The target is a putative site-specific DNA endonuclease, possibly just one domain of it. The site is a mostly helical surface with a short loop, where hydrophobic side chains lie among polar and charged ones.

Target sequence: MNLNAQWIVGFVDGEGCFHIEMNPQPSMKMKCQILCSFVITQHIRDIQLLHAIKDYFGCGVVRRDKENIYCYRVRSFQHLRTIIIPFFEKHELKTKKHVDFLKFRKVILMMEKKLHLEKEGFERIQQIVLAGRKSNSKEFHENSGLDNKVDVSEERK

Starting nanobody: DVQLQESGGGSVQAGGSLTLSCTASGLGVSRNVMGWYRQAPGKERELIATITANGLTFYKDSVQGRFIITRDNTGDNTKSTVTLQMNRLKPEDTAVYYCNTIHPDSDRQTWGQGTRVTVSS

Backbone model:
Amino acid sequence: MNLNAQWIVGFVDGEGCFHIEMNPQPSMKMKCQILCSFVITQHIRDIQLLHAIKDYFGCGVVRRDKENIYCYRVRSFQHLRTIIIPFFEKHELKTKKHVDFLKFRKVILMMEKKLHLEKEGFERIQQIVLAGRKSNSKEFHENSGLDNKVDVSEERK
Amino acid sequence: DVQLQESGGGSVQAGGSLTLSCTASGLGVSRNVMGWYRQAPGKERELIATITANGLTFYKDSVQGRFIITRDNTGDNTKSTVTLQMNRLKPEDTAVYYCNTIHPDSDRQTWGQGTRVTVSS
């Protein structure tokens, strides 16, 4: 399956999620790990589309989420910063998903500058995450992406 | 496991050019995202360019338009060669340059040993 940028933008406007998770992590200075991920979830009948999206971006994985539900997921900070962010900077989303992207982008850029390792920067990220939850009035499970599932940050090279 | 070897570093006058090469070997390495980082004396290591298996590139602003990353995945899925063409070099580009790859499913990075680039004014 050969996808193009315009199709990807339209599909992500409808089906894409820009997640920011904050989980307790006692070993970190802020006692919390911030994990950013780009996720597309589909029924297994459409799993070939997830693989095509993975091939298009050249990064990420296709994994089972639950029973007949699979996801395409990018969690690598480097891949988010160098592949996902620049793609949607160049090929802008058209719906409120663009607002979600801009908040996601802001957090990624702040983390690149290591601002999340200091109290003020960490608190600004918390406010961005909370504002995203507040602005999504029907955000019942988009907010559950804030259920504190966190992965190890790649920043610690 | 993936192994990376950089080459092509050296000394050059400002305005000159150098070509760095990274030979990557390992199971499935032809599908990994490949990148170049650099570390100037007294500075933190910084990402400067990446390339995906299908040729999508990223450049840090400070090198965009001057540096060109390319990749050759022809043939064997266990090998990949990544090239960084560095043009119009400046003294600020003086650093040790590292080839890097990240497995698509994890945040673990693999690094080469580095190759030194010195740009004199």

All structures and binding effects here are model predictions, and experiments might show something different.

At the start, the binder's CDR1 and CDR2 cover the target helix around Thr82 and Ile83. CDR3 reaches target Gln78 and His79, and framework Tyr37 hydrogen-bonds to the same glutamine.

The first design changes the binder by P104A and Q109E in CDR3, where Pro104 grazes target Gly60, Val61 and His79, and Gln109 has no steady partner. What follows for predicted binding is severe impairment. Ala104 only brushes target His79, while Glu109 rests against target Gln78. The added charge may be unwelcome, but this pair cannot separate the two mutations.

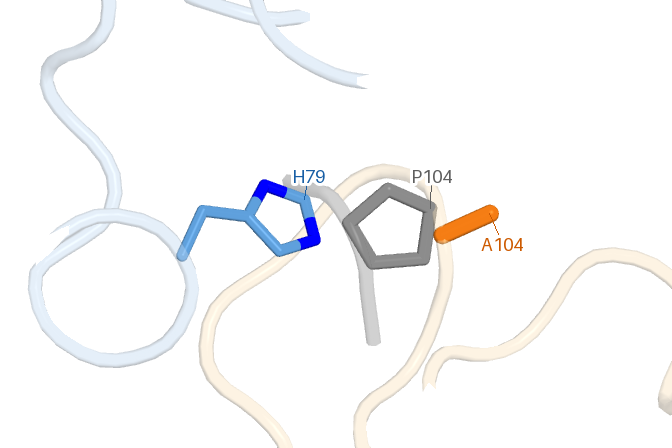
P104A near target His79, with the old binder laid onto the new pose, the old side chain gray, the new one orange and the target blue. Here and below, any dashes link polar atoms that lie close in one sampled model; the discussion ignores those that don't recur across predictions.

Q109H alone replaces that same unengaged glutamine. Checked in silico, it looks like an upgrade and becomes the current lead. His109 finds no lasting partner either, so the contacts do not explain the gain.

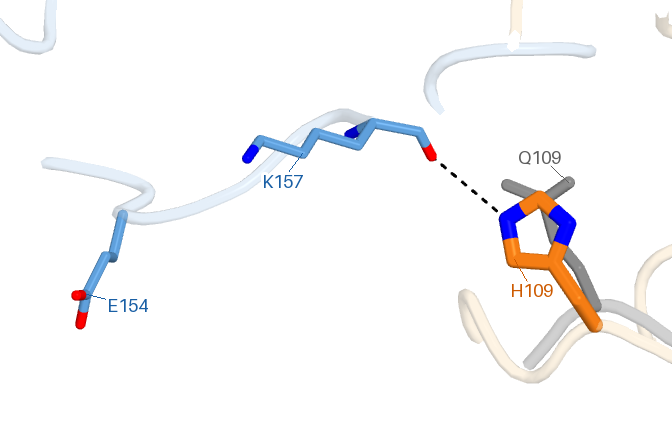
Q109H with target Glu154 and Lys157.

V33E alters a CDR1 valine that sits against target His79 and Ile83. The prediction is that it may render the binder far less potent at binding than the current lead. Glu33 still meets target Ile83 and hydrogen-bonds to Gln78 and Thr82, while binder Asp105 gains a salt bridge to target Lys54. Burying a carboxylate probably costs more than these bonds repay.

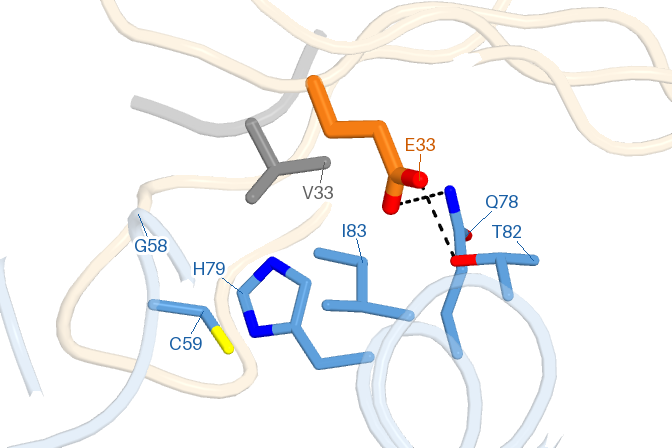
V33E among target Gln78, His79, Thr82 and Ile83.

V33T keeps the shape of the valine beside target His79 and Ile83 but trades a methyl for a hydroxyl. Owing to this mutation, the modelled complex weakens greatly. Thr33 hydrogen-bonds to target His79 and loses Ile83. As with glutamate, a polar group seems a poor substitute for nonpolar contact here.

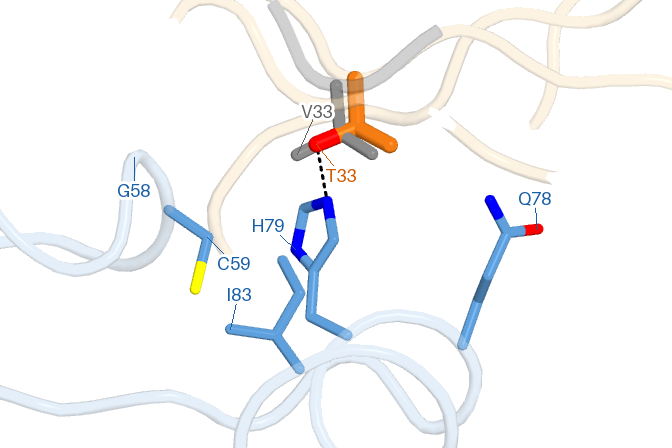
V33T beside target Gln78, His79 and Ile83.

The next design pairs V33T with T50S, which trims a CDR2 threonine lying against target Gln78 and Thr82. In this variant, the binder's predicted hold is much weaker than the current lead's. Thr33 again bonds to target His79, and Ser50 scarcely reaches the threonine's partners. Serine does not rescue V33T, though its own effect is unclear.

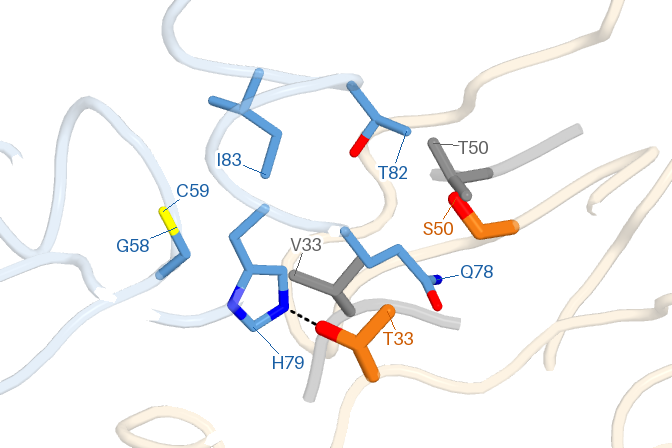
V33T and T50S with target Gln78, His79, Thr82 and Ile83.

F58L and I102L together replace the CDR2 phenylalanine that covers target Arg81, Thr82 and Pro86 and the CDR3 isoleucine that meets target Gln78. The computed effect is a far looser hold. The binder cannot be placed reliably, so there are no new contacts to interpret, and neither mutation can be singled out.

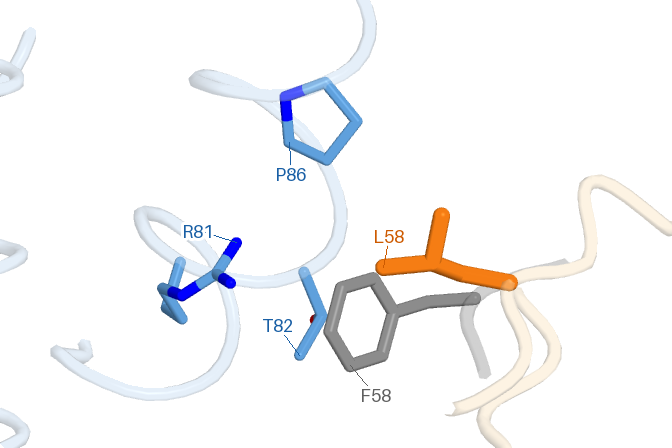
F58L with target Arg81, Thr82 and Pro86.

The binder is next changed by F58P, exchanging the ring over target Arg81, Thr82 and Pro86 for proline. What follows is a large predicted impairment, with no dependable binding orientation. Proline offers no aromatic face and may also distort the binder's backbone.

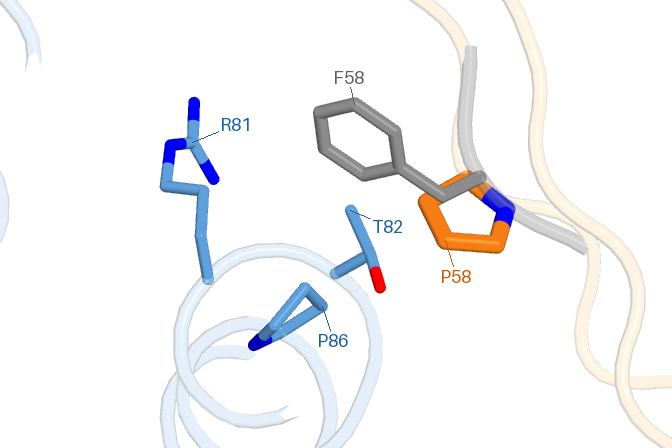
F58P laid onto the earlier design's pose, with target Arg81, Thr82 and Pro86.

L56I comes with P104A. Leu56 in CDR2 only skims target Ile83, as binder Pro104 does target Gly60, Val61 and His79. Checked in silico, the pair looks like an upgrade, and both join Q109H in the current lead. Ile56 nestles against target Phe57, Ile83 and Phe87, while Ala104 grazes target Gly58. The binder shifts, bringing its Leu47 onto target Gln78 and giving up some contacts, including that of its Thr50 with target Thr82. Better filling of the hydrophobic patch is a plausible cause, although the credit belongs to the pair.

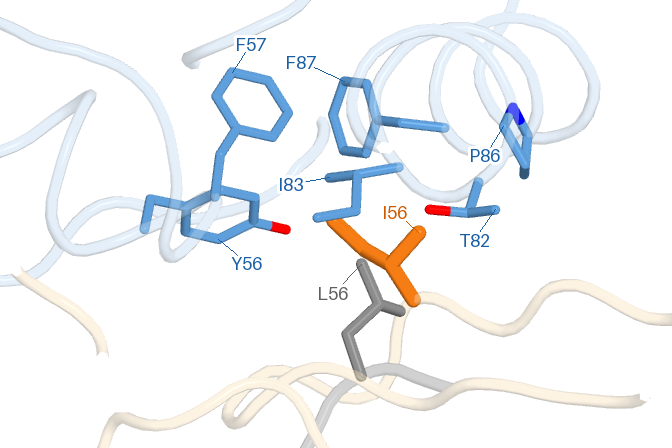
L56I with target Phe57, Ile83, Pro86 and Phe87.

H109E puts an acid in place of the CDR3 histidine, which now lightly touches target Gln78. It is expected to render the binder far less potent at binding than the current lead. No trustworthy pose emerges. Both designs containing Glu109 fare badly, which suggests that negative charge is unsuitable here.

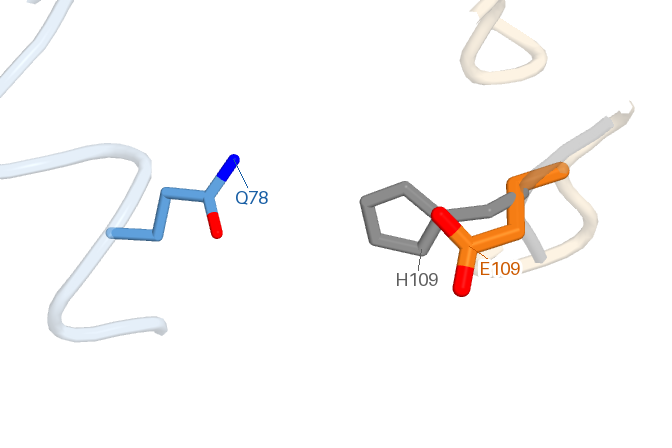
H109E laid onto the earlier design's pose, with target Gln78.

F58I substitutes a branched aliphatic side chain for the ring now resting on target Arg81 and Thr82. Owing to it, the predicted complex weakens sharply. The binder's placement becomes uncertain, hinting that hydrophobicity alone is not enough at this position.

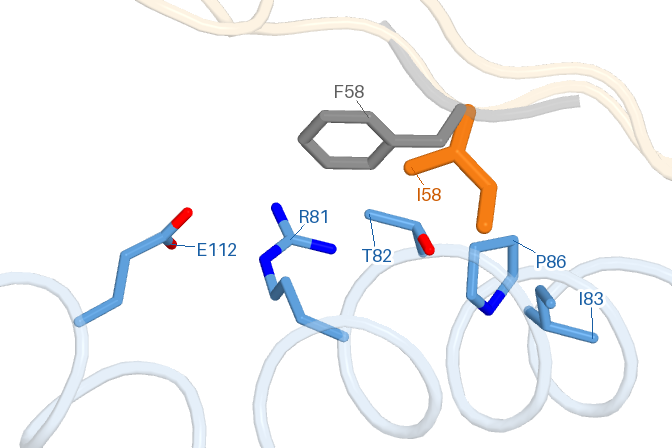
F58I laid onto the earlier design's pose, with target Arg81, Thr82 and Pro86.

N54I replaces a CDR2 asparagine that leans on target Tyr56 and hydrogen-bonds to its backbone. In this variant, the binder's modelled hold is weaker. Ile54 still touches the tyrosine but cannot make the bond. Either that loss or the branched bulk could be responsible.

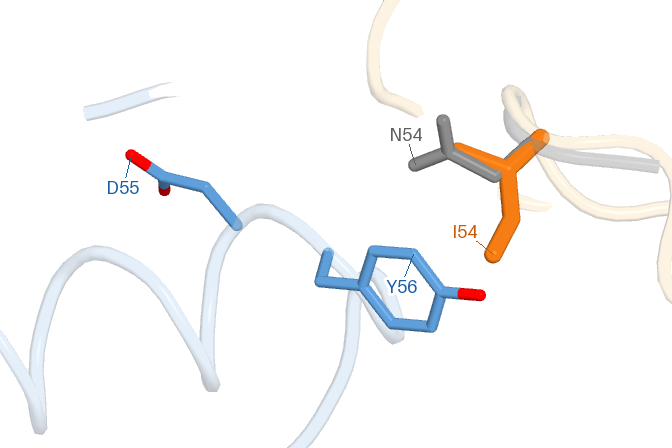
N54I beside target Asp55 and Tyr56.

I56V removes one carbon from the binder side chain that contacts target Phe57, Ile83 and Phe87. The predicted effect is a much looser hold. Val56 keeps target Phe87 and picks up Pro86, but leaves Phe57 and Ile83. It is probably too short to span the patch.

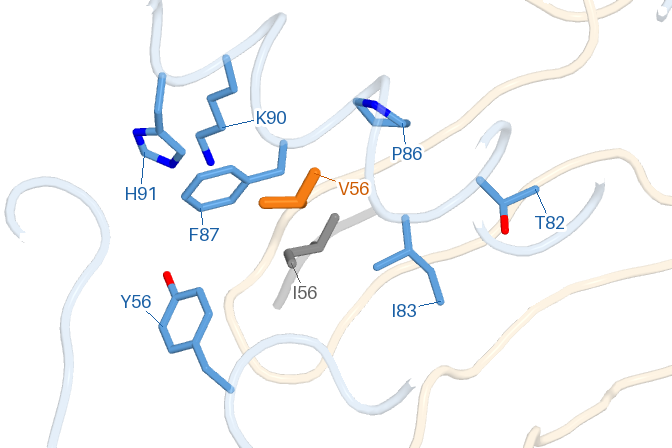
I56V with target Ile83, Pro86 and Phe87.

The binder is changed by I102Y, at a CDR3 isoleucine now set against target His79. What follows for computed binding is enhancement, and the mutation enters the current lead. Tyr102 contacts both Cys59 and His79 of the target. Elsewhere, binder Arg31 forms a salt bridge with target Asp55, and binder Val33 and Ala104 settle onto target Gly58 and Cys59, respectively. The broad ring may seat the binder better by bridging the target's loop and helix.

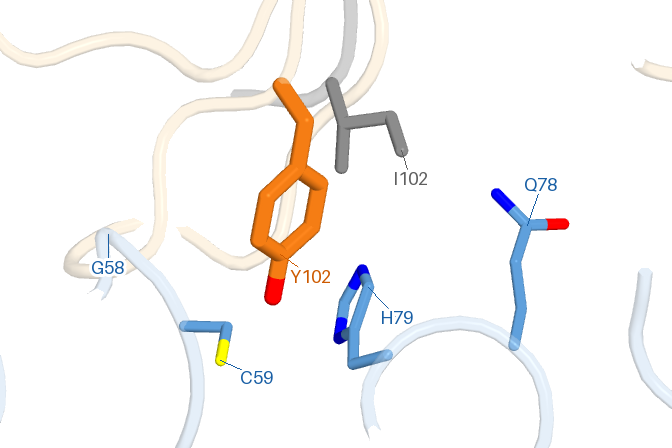
I102Y among target Gly58, Cys59, Gln78 and His79.

F58L, this time alone, replaces the phenylalanine on target Arg81 and Thr82. Checked in silico, it looks like a major downgrade. Once more the binding geometry is unresolved. Leucine, isoleucine and proline all lack a flat aromatic face, which is likely what suits the target's arginine and threonine.

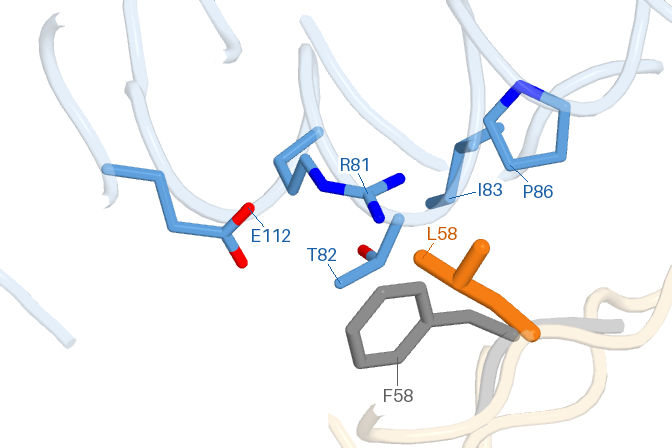
F58L laid onto the earlier design's pose, with target Arg81, Thr82 and Pro86.

N54A cuts back the binder asparagine that touches target Tyr56 and bonds to its backbone. By prediction, it may leave the binder about as potent at binding as the current lead, which stays in place. Ala54 retains the tyrosine contact without the hydrogen bond. That bond therefore seems dispensable, and isoleucine's penalty more likely comes from its shape.

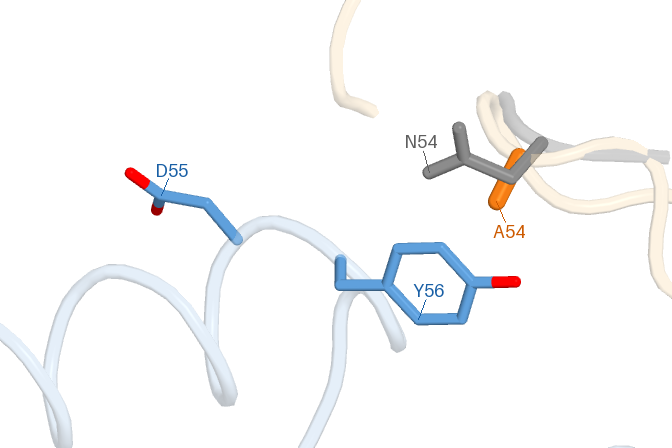
N54A beside target Asp55 and Tyr56.

The best design overall carries L56I, I102Y, P104A and Q109H. It is predicted to bind far better than the starting nanobody, and its interface is modelled with confidence.

Its sequence: DVQLQESGGGSVQAGGSLTLSCTASGLGVSRNVMGWYRQAPGKERELIATITANGITFYKDSVQGRFIITRDNTGDNTKSTVTLQMNRLKPEDTAVYYCNTYHADSDRHTWGQGTRVTVSS

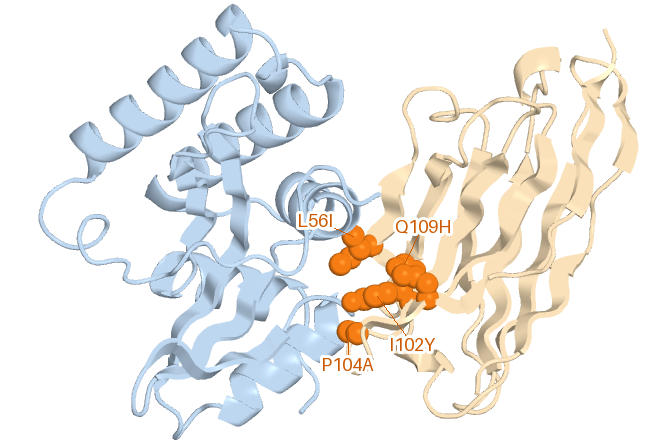
The whole final complex, with the target pale blue, the binder pale orange and the side chains that differ from the start as orange spheres.

Against this target, the predictions favor closely fitted nonpolar and aromatic side chains at binder positions 33, 56, 58 and 102. They favor Val33 against target Gly58 and Ile83, Ile56 on the target patch of Phe57, Ile83 and Phe87, Phe58 over target Arg81 and Thr82, and Tyr102 across target Cys59 and His79. Around this core, binder Arg31, Tyr37 and Asp105 make polar contacts with target Asp55, Gln78 and Lys54, respectively, though none is tested by mutation. In the binder, position 54 accepts asparagine or alanine, histidine is preferred at 109 for unclear reasons, and Ala104 is compatible but has no demonstrated benefit of its own. The predictions argue against polar or charged residues at 33, branched bulk at 54, a shorter side chain at 56, loss of the aromatic ring at 58, and glutamate at 109.